User: What is the target, and where does the nanobody sit?

Target: MRPLSLELRLQLLQESGQISPEVAELTRWILKRVEERYGIAVTEENGAMFTTHLAVALQRLRSGEAIDQMLAEGLAEVKAYPEEWAFVNEVVAGEAGRRLGVTVPEAEIGFLAAHLITLVRPDGP

Starting nanobody: QLQLVESGGGLVQAGGSMRLSCAASRNISKDFVGWHRQAPGKQRELVAKILGRLTGYADSVKGRFTISRDNTKNTVYLQMNSLKVEDTAVYYCAASDSTSGDEYWGQGTQVTVSS

Model: The target is a transcriptional antiterminator from Bacillota, possibly a single domain of it. The site is mostly helical, with some strand and loop residues. All structures and binding effects here are computed, not measured. Numbering is sequential along each chain and follows no antibody scheme.

User: The starting nanobody is our first template. How does glutamine in place of Leu54 alter recognition?

Model: Predicted recognition worsens sharply. In CDR2, Leu54 nestles among the target's Met70, Gly74, Val78 and Phe111. Glutamine yields no reliable pose, probably because its polar amide suits this greasy pocket poorly.

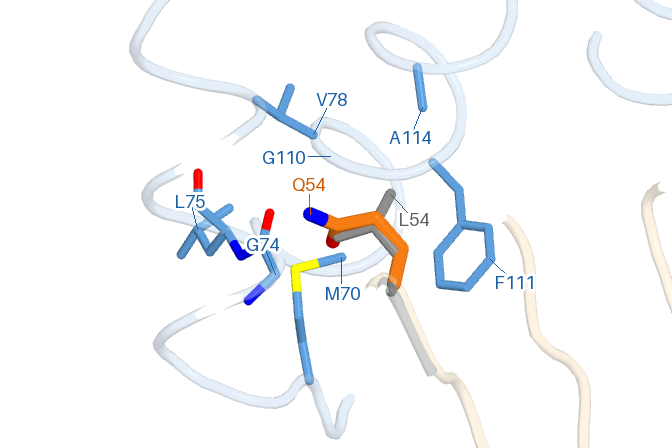
Glutamine (orange) in place of Leu54 (gray), overlaid on the template's pose, with target residues including Met70, Val78 and Phe111 in blue. Only one of the repeated predictions is pictured each time, with dashes for its possible hydrogen bonds; the discussion ignores those that don't recur across predictions.

User: Do tyrosine in place of Ile50 and threonine in place of Arg53 strengthen or weaken binding?

Model: Together they are predicted to weaken it greatly. In CDR2, Ile50 only grazes target Phe111, while Arg53 forms a salt bridge with target Glu77. The variant cannot be placed confidently, and this round cannot separate the changes.

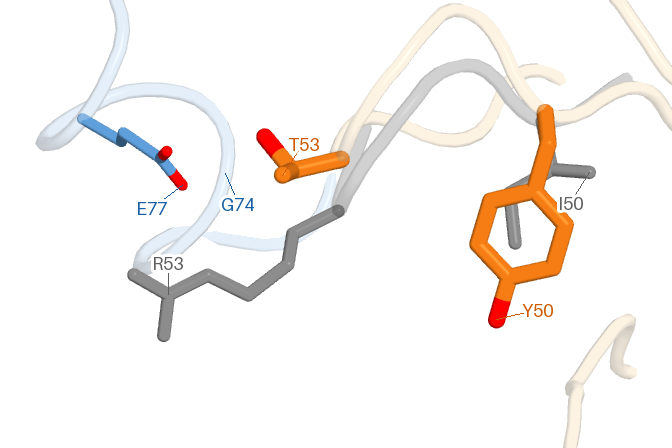
Tyrosine in place of Ile50 and threonine in place of Arg53, overlaid on the template's pose, with target Gly74 and Glu77.

User: Is binding lost or gained with valine in place of Phe32 and isoleucine in place of Ser98?

Model: Modelled binding declines steeply. Phe32 in CDR1 rests against the target's His53, Phe111 and His115, while Ser98 in CDR3 merely brushes target Met49 and Thr118. No dependable pose emerges, and either change could be responsible.

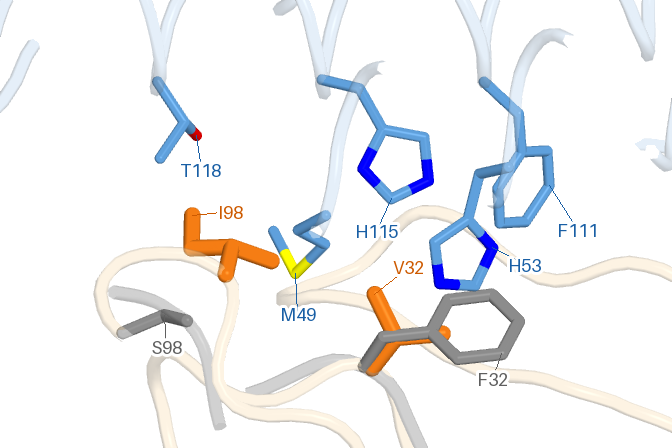
Valine in place of Phe32 and isoleucine in place of Ser98, overlaid on the template's pose, with target Met49, His53 and His115.

User: Which way does glutamine in place of Lys49 shift affinity?

Model: Predicted affinity drops a long way. Lys49 in CDR2 lies against target Ile67 and Phe111 and pairs with target Glu108, despite the like charge of nearby target Arg60. Glutamine leaves the pose uncertain, suggesting that the bridge and packing outweigh that repulsion.

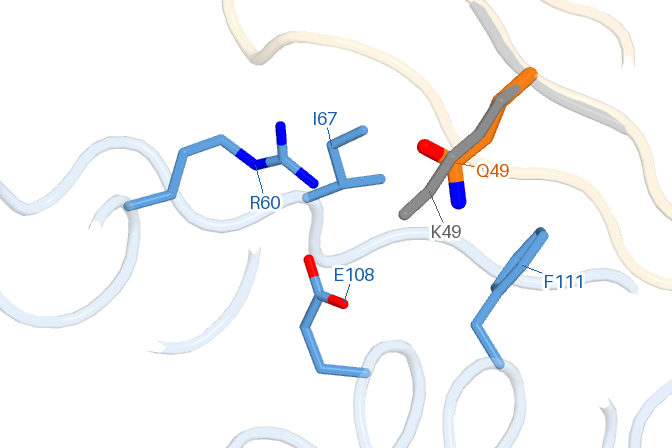
Glutamine in place of Lys49, overlaid on the template's pose, with target Arg60, Ile67, Glu108 and Phe111.

User: How does valine in place of Arg53 affect recognition?

Model: Computed recognition becomes far worse, with no trustworthy pose. Valine offers target Glu77 neither a charge nor a side-chain hydrogen bond, which probably explains the loss.

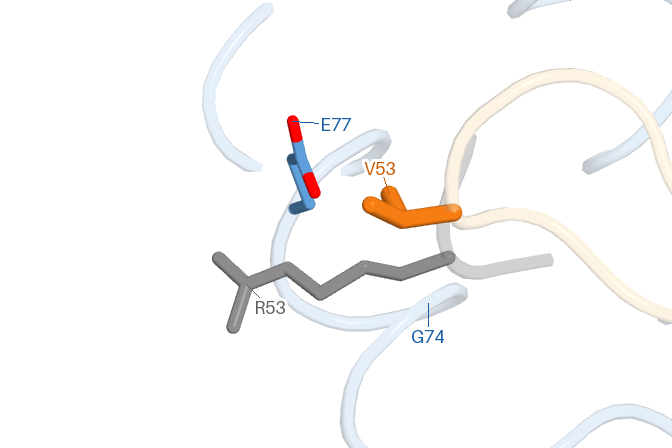
Valine in place of Arg53, with target Gly74 and Glu77.

User: Do threonine in place of Ser98 and phenylalanine in place of Glu103 strengthen or weaken binding?

Model: They are predicted to strengthen it, and both CDR3 changes enter the template. Thr98 settles against target Met49, and Phe103 meets target His53, where glutamate had no stable partner. Binder Thr99 gains a backbone hydrogen bond to target Arg2, and binder Asp102 a salt bridge to target Arg9, although binder Tyr57 leaves target Gln69.

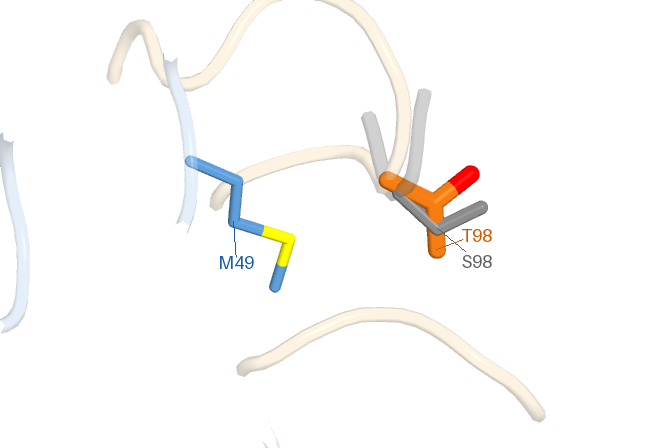
Threonine in place of Ser98, with target Met49.

User: Is binding lost or gained with valine in place of Leu54?

Model: Predicted binding falls heavily, and the pose becomes unreliable. Valine is hydrophobic but shorter and branched nearer the backbone, so it probably cannot fill the pocket as leucine does.

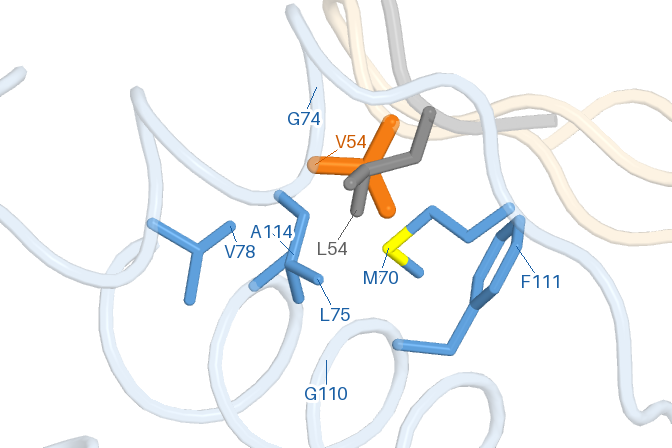
Valine in place of Leu54, with target Met70, Gly74, Val78 and Phe111.

User: Where does affinity go with tryptophan in place of Thr98 and glutamate in place of Thr99?

Model: Sharply downward, by prediction. Tryptophan only skims target Met49, where threonine fitted closely, while Glu99 keeps the backbone bond to target Arg2. The ring may be too bulky, but the added charge could also matter.

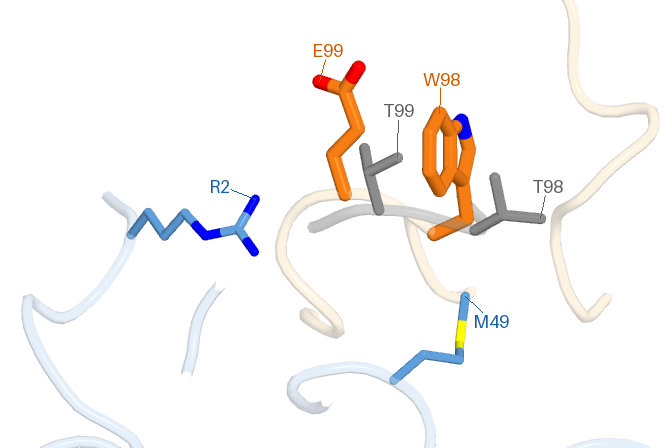
Tryptophan in place of Thr98 and glutamate in place of Thr99, with target Arg2 and Met49.

User: How does valine in place of Leu51 alter recognition?

Model: Modelled recognition worsens greatly. Leu51 in CDR2 leans on target Phe111 and His115. Valine gives no convincing pose, perhaps because it cannot reach those rings.

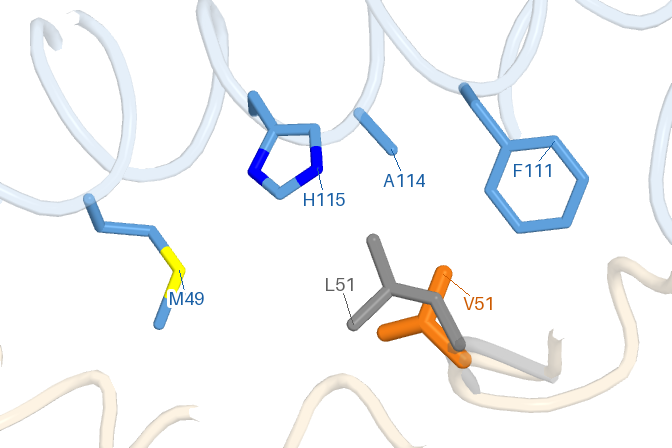
Valine in place of Leu51, with target Phe111, Ala114 and His115.

User: Does serine in place of Arg53 strengthen or weaken binding?

Model: It is predicted to weaken it. A hydrogen bond to target Glu77 replaces the salt bridge, apparently only a partial substitute for pairing charges.

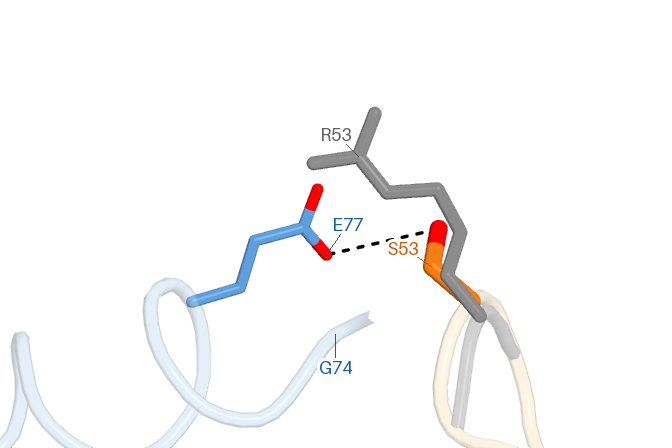
Serine in place of Arg53, with target Gly74 and Glu77.

User: Is binding lost or gained with tryptophan in place of Leu54?

Model: Computed binding declines severely, without a reliable pose. Tryptophan probably overfills leucine's pocket. Alongside glutamine and valine, it suggests that both shape and hydrophobicity matter here.

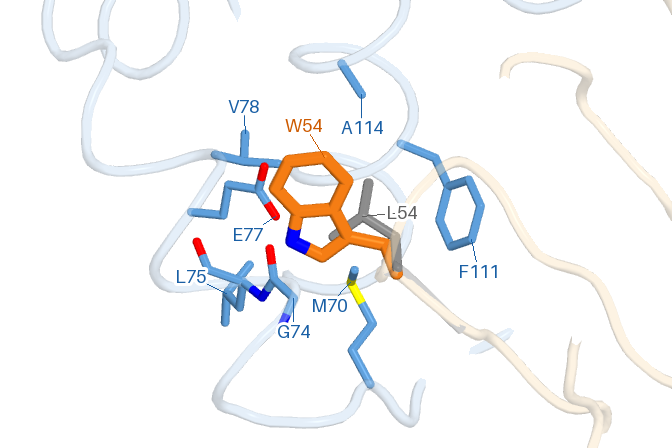
Tryptophan in place of Leu54, overlaid on the template's pose, with target Met70, Val78 and Phe111.

User: Which way does glutamate in place of Phe103 move affinity?

Model: Affinity is expected to drop. This reversal removes the contact with target His53, and CDR3 trades its bonds to target Arg9 for a different arrangement at target Arg2. Because Thr98 stays, the round shows that Phe103 contributes in its own right.

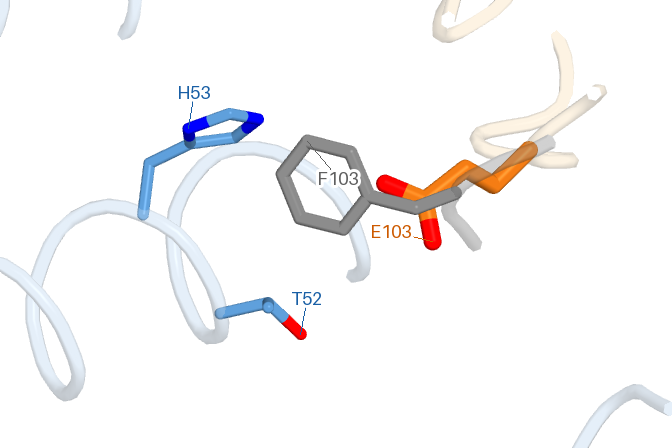
Glutamate in place of Phe103, with target Thr52 and His53.

User: How does glutamate in place of Phe32 alter recognition?

Model: Predicted recognition improves greatly, and Glu32 joins the template. It gives up phenylalanine's contact with target Phe111 but hydrogen-bonds to target His53 and His115, which the ring only lay against. Histidines can donate hydrogen bonds to a carboxylate, a likely reason for the gain. Binder Tyr57 also forms a backbone bond with target Asp68 and returns to target Gln69.

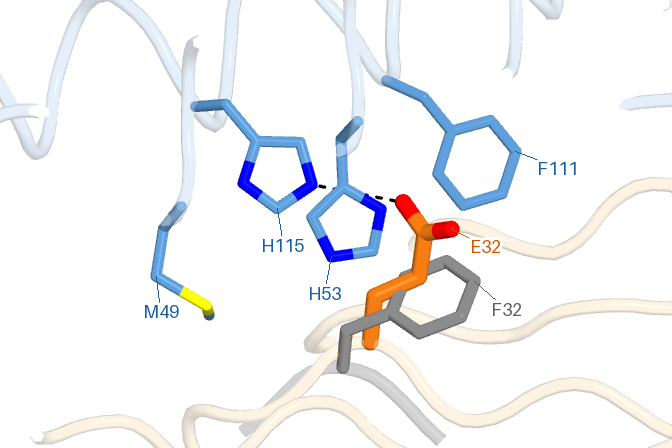
Glutamate in place of Phe32, with target His53, Phe111 and His115.

User: Does tyrosine in place of Ile50, on its own, strengthen or weaken binding?

Model: It is predicted to weaken it. Either residue scarcely reaches target Phe111, and the small shifts in contacts elsewhere offer no clear explanation.

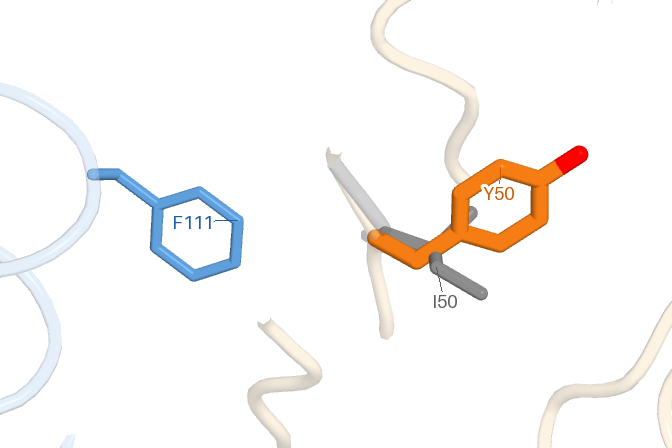
Tyrosine in place of Ile50, with target Phe111.

User: Is binding lost or gained with alanine in place of Gly101?

Model: Modelled binding rises, so the template takes Ala101. This CDR3 glycine made a backbone hydrogen bond to target Arg9, whereas alanine tucks against target Arg9 and Leu12. Binder Thr98 picks up a backbone bond to that arginine and contacts with target Arg2 and Ala48. The added packing seems to outweigh the losses, which include binder Asp102's salt bridge.

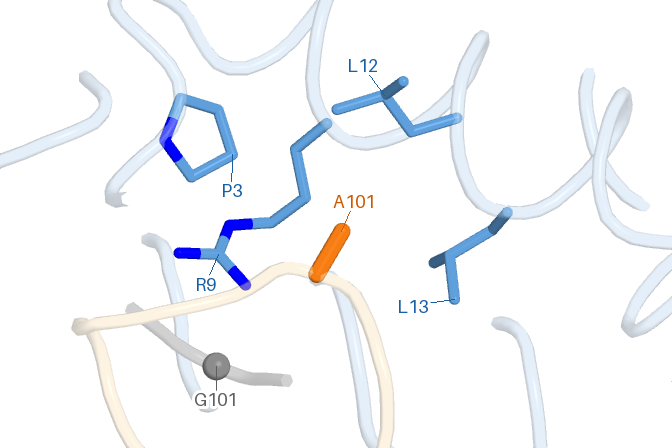
Alanine in place of Gly101, with the old binder overlaid on the new pose beside target Arg9 and Leu12.

User: Which way does affinity shift with asparagine in place of Glu32 and threonine in place of Leu51?

Model: Predicted affinity falls steeply, and no pose is dependable. Asparagine removes the charge facing the target's histidines, and threonine shortens the side chain that met target Phe111 and His115. Either or both could be responsible.

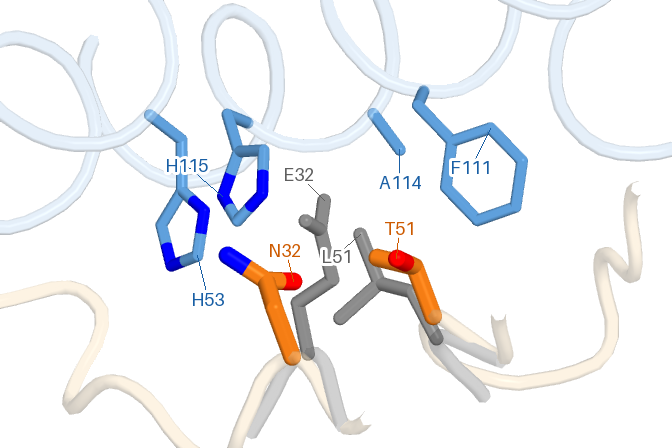
Asparagine in place of Glu32 and threonine in place of Leu51, overlaid on the template's pose, with target His53, Phe111 and His115.

User: Which design is best overall?

Model: The template carrying Glu32, Thr98, Ala101 and Phe103 is predicted to bind far better than the start, with a confidently modelled interface.

Final nanobody: QLQLVESGGGLVQAGGSMRLSCAASRNISKDEVGWHRQAPGKQRELVAKILGRLTGYADSVKGRFTISRDNTKNTVYLQMNSLKVEDTAVYYCAASDTTSADFYWGQGTQVTVSS

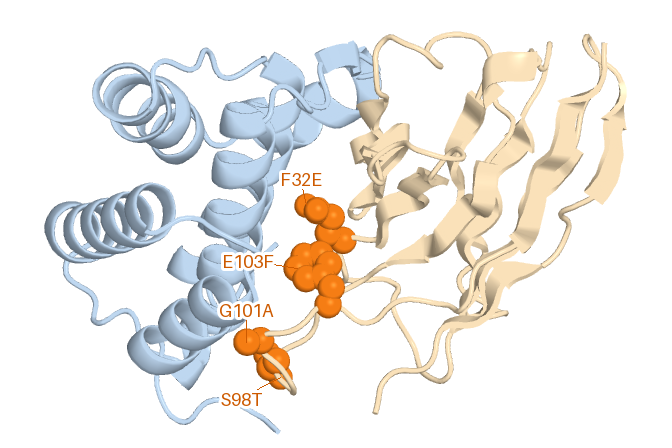
The whole final complex, with the target pale blue, the binder pale orange and side chains that differ from the start as orange spheres.

User: What does this target want from a binder?

Model: In CDR2, the predictions favor leucines at 51 and 54 around target Phe111, with Lys49 and Arg53 supplying positive partners for target Glu108 and Glu77. In CDR1, they favor glutamate at 32, accepting hydrogen bonds from target His53 and His115.

In CDR3, they favor alanine at 101 against target Arg9 and Leu12, and phenylalanine at 103 against target Thr52, His53 and Val56. Binder Thr98 fits beside target Met49, though its own benefit is never isolated.

They argue against removing the positive charge at binder position 49 or 53, shortening either leucine, making 54 polar or bulky, and putting tyrosine at 50. Tryptophan at 98 with glutamate at 99 is also disfavored, though only as a pair.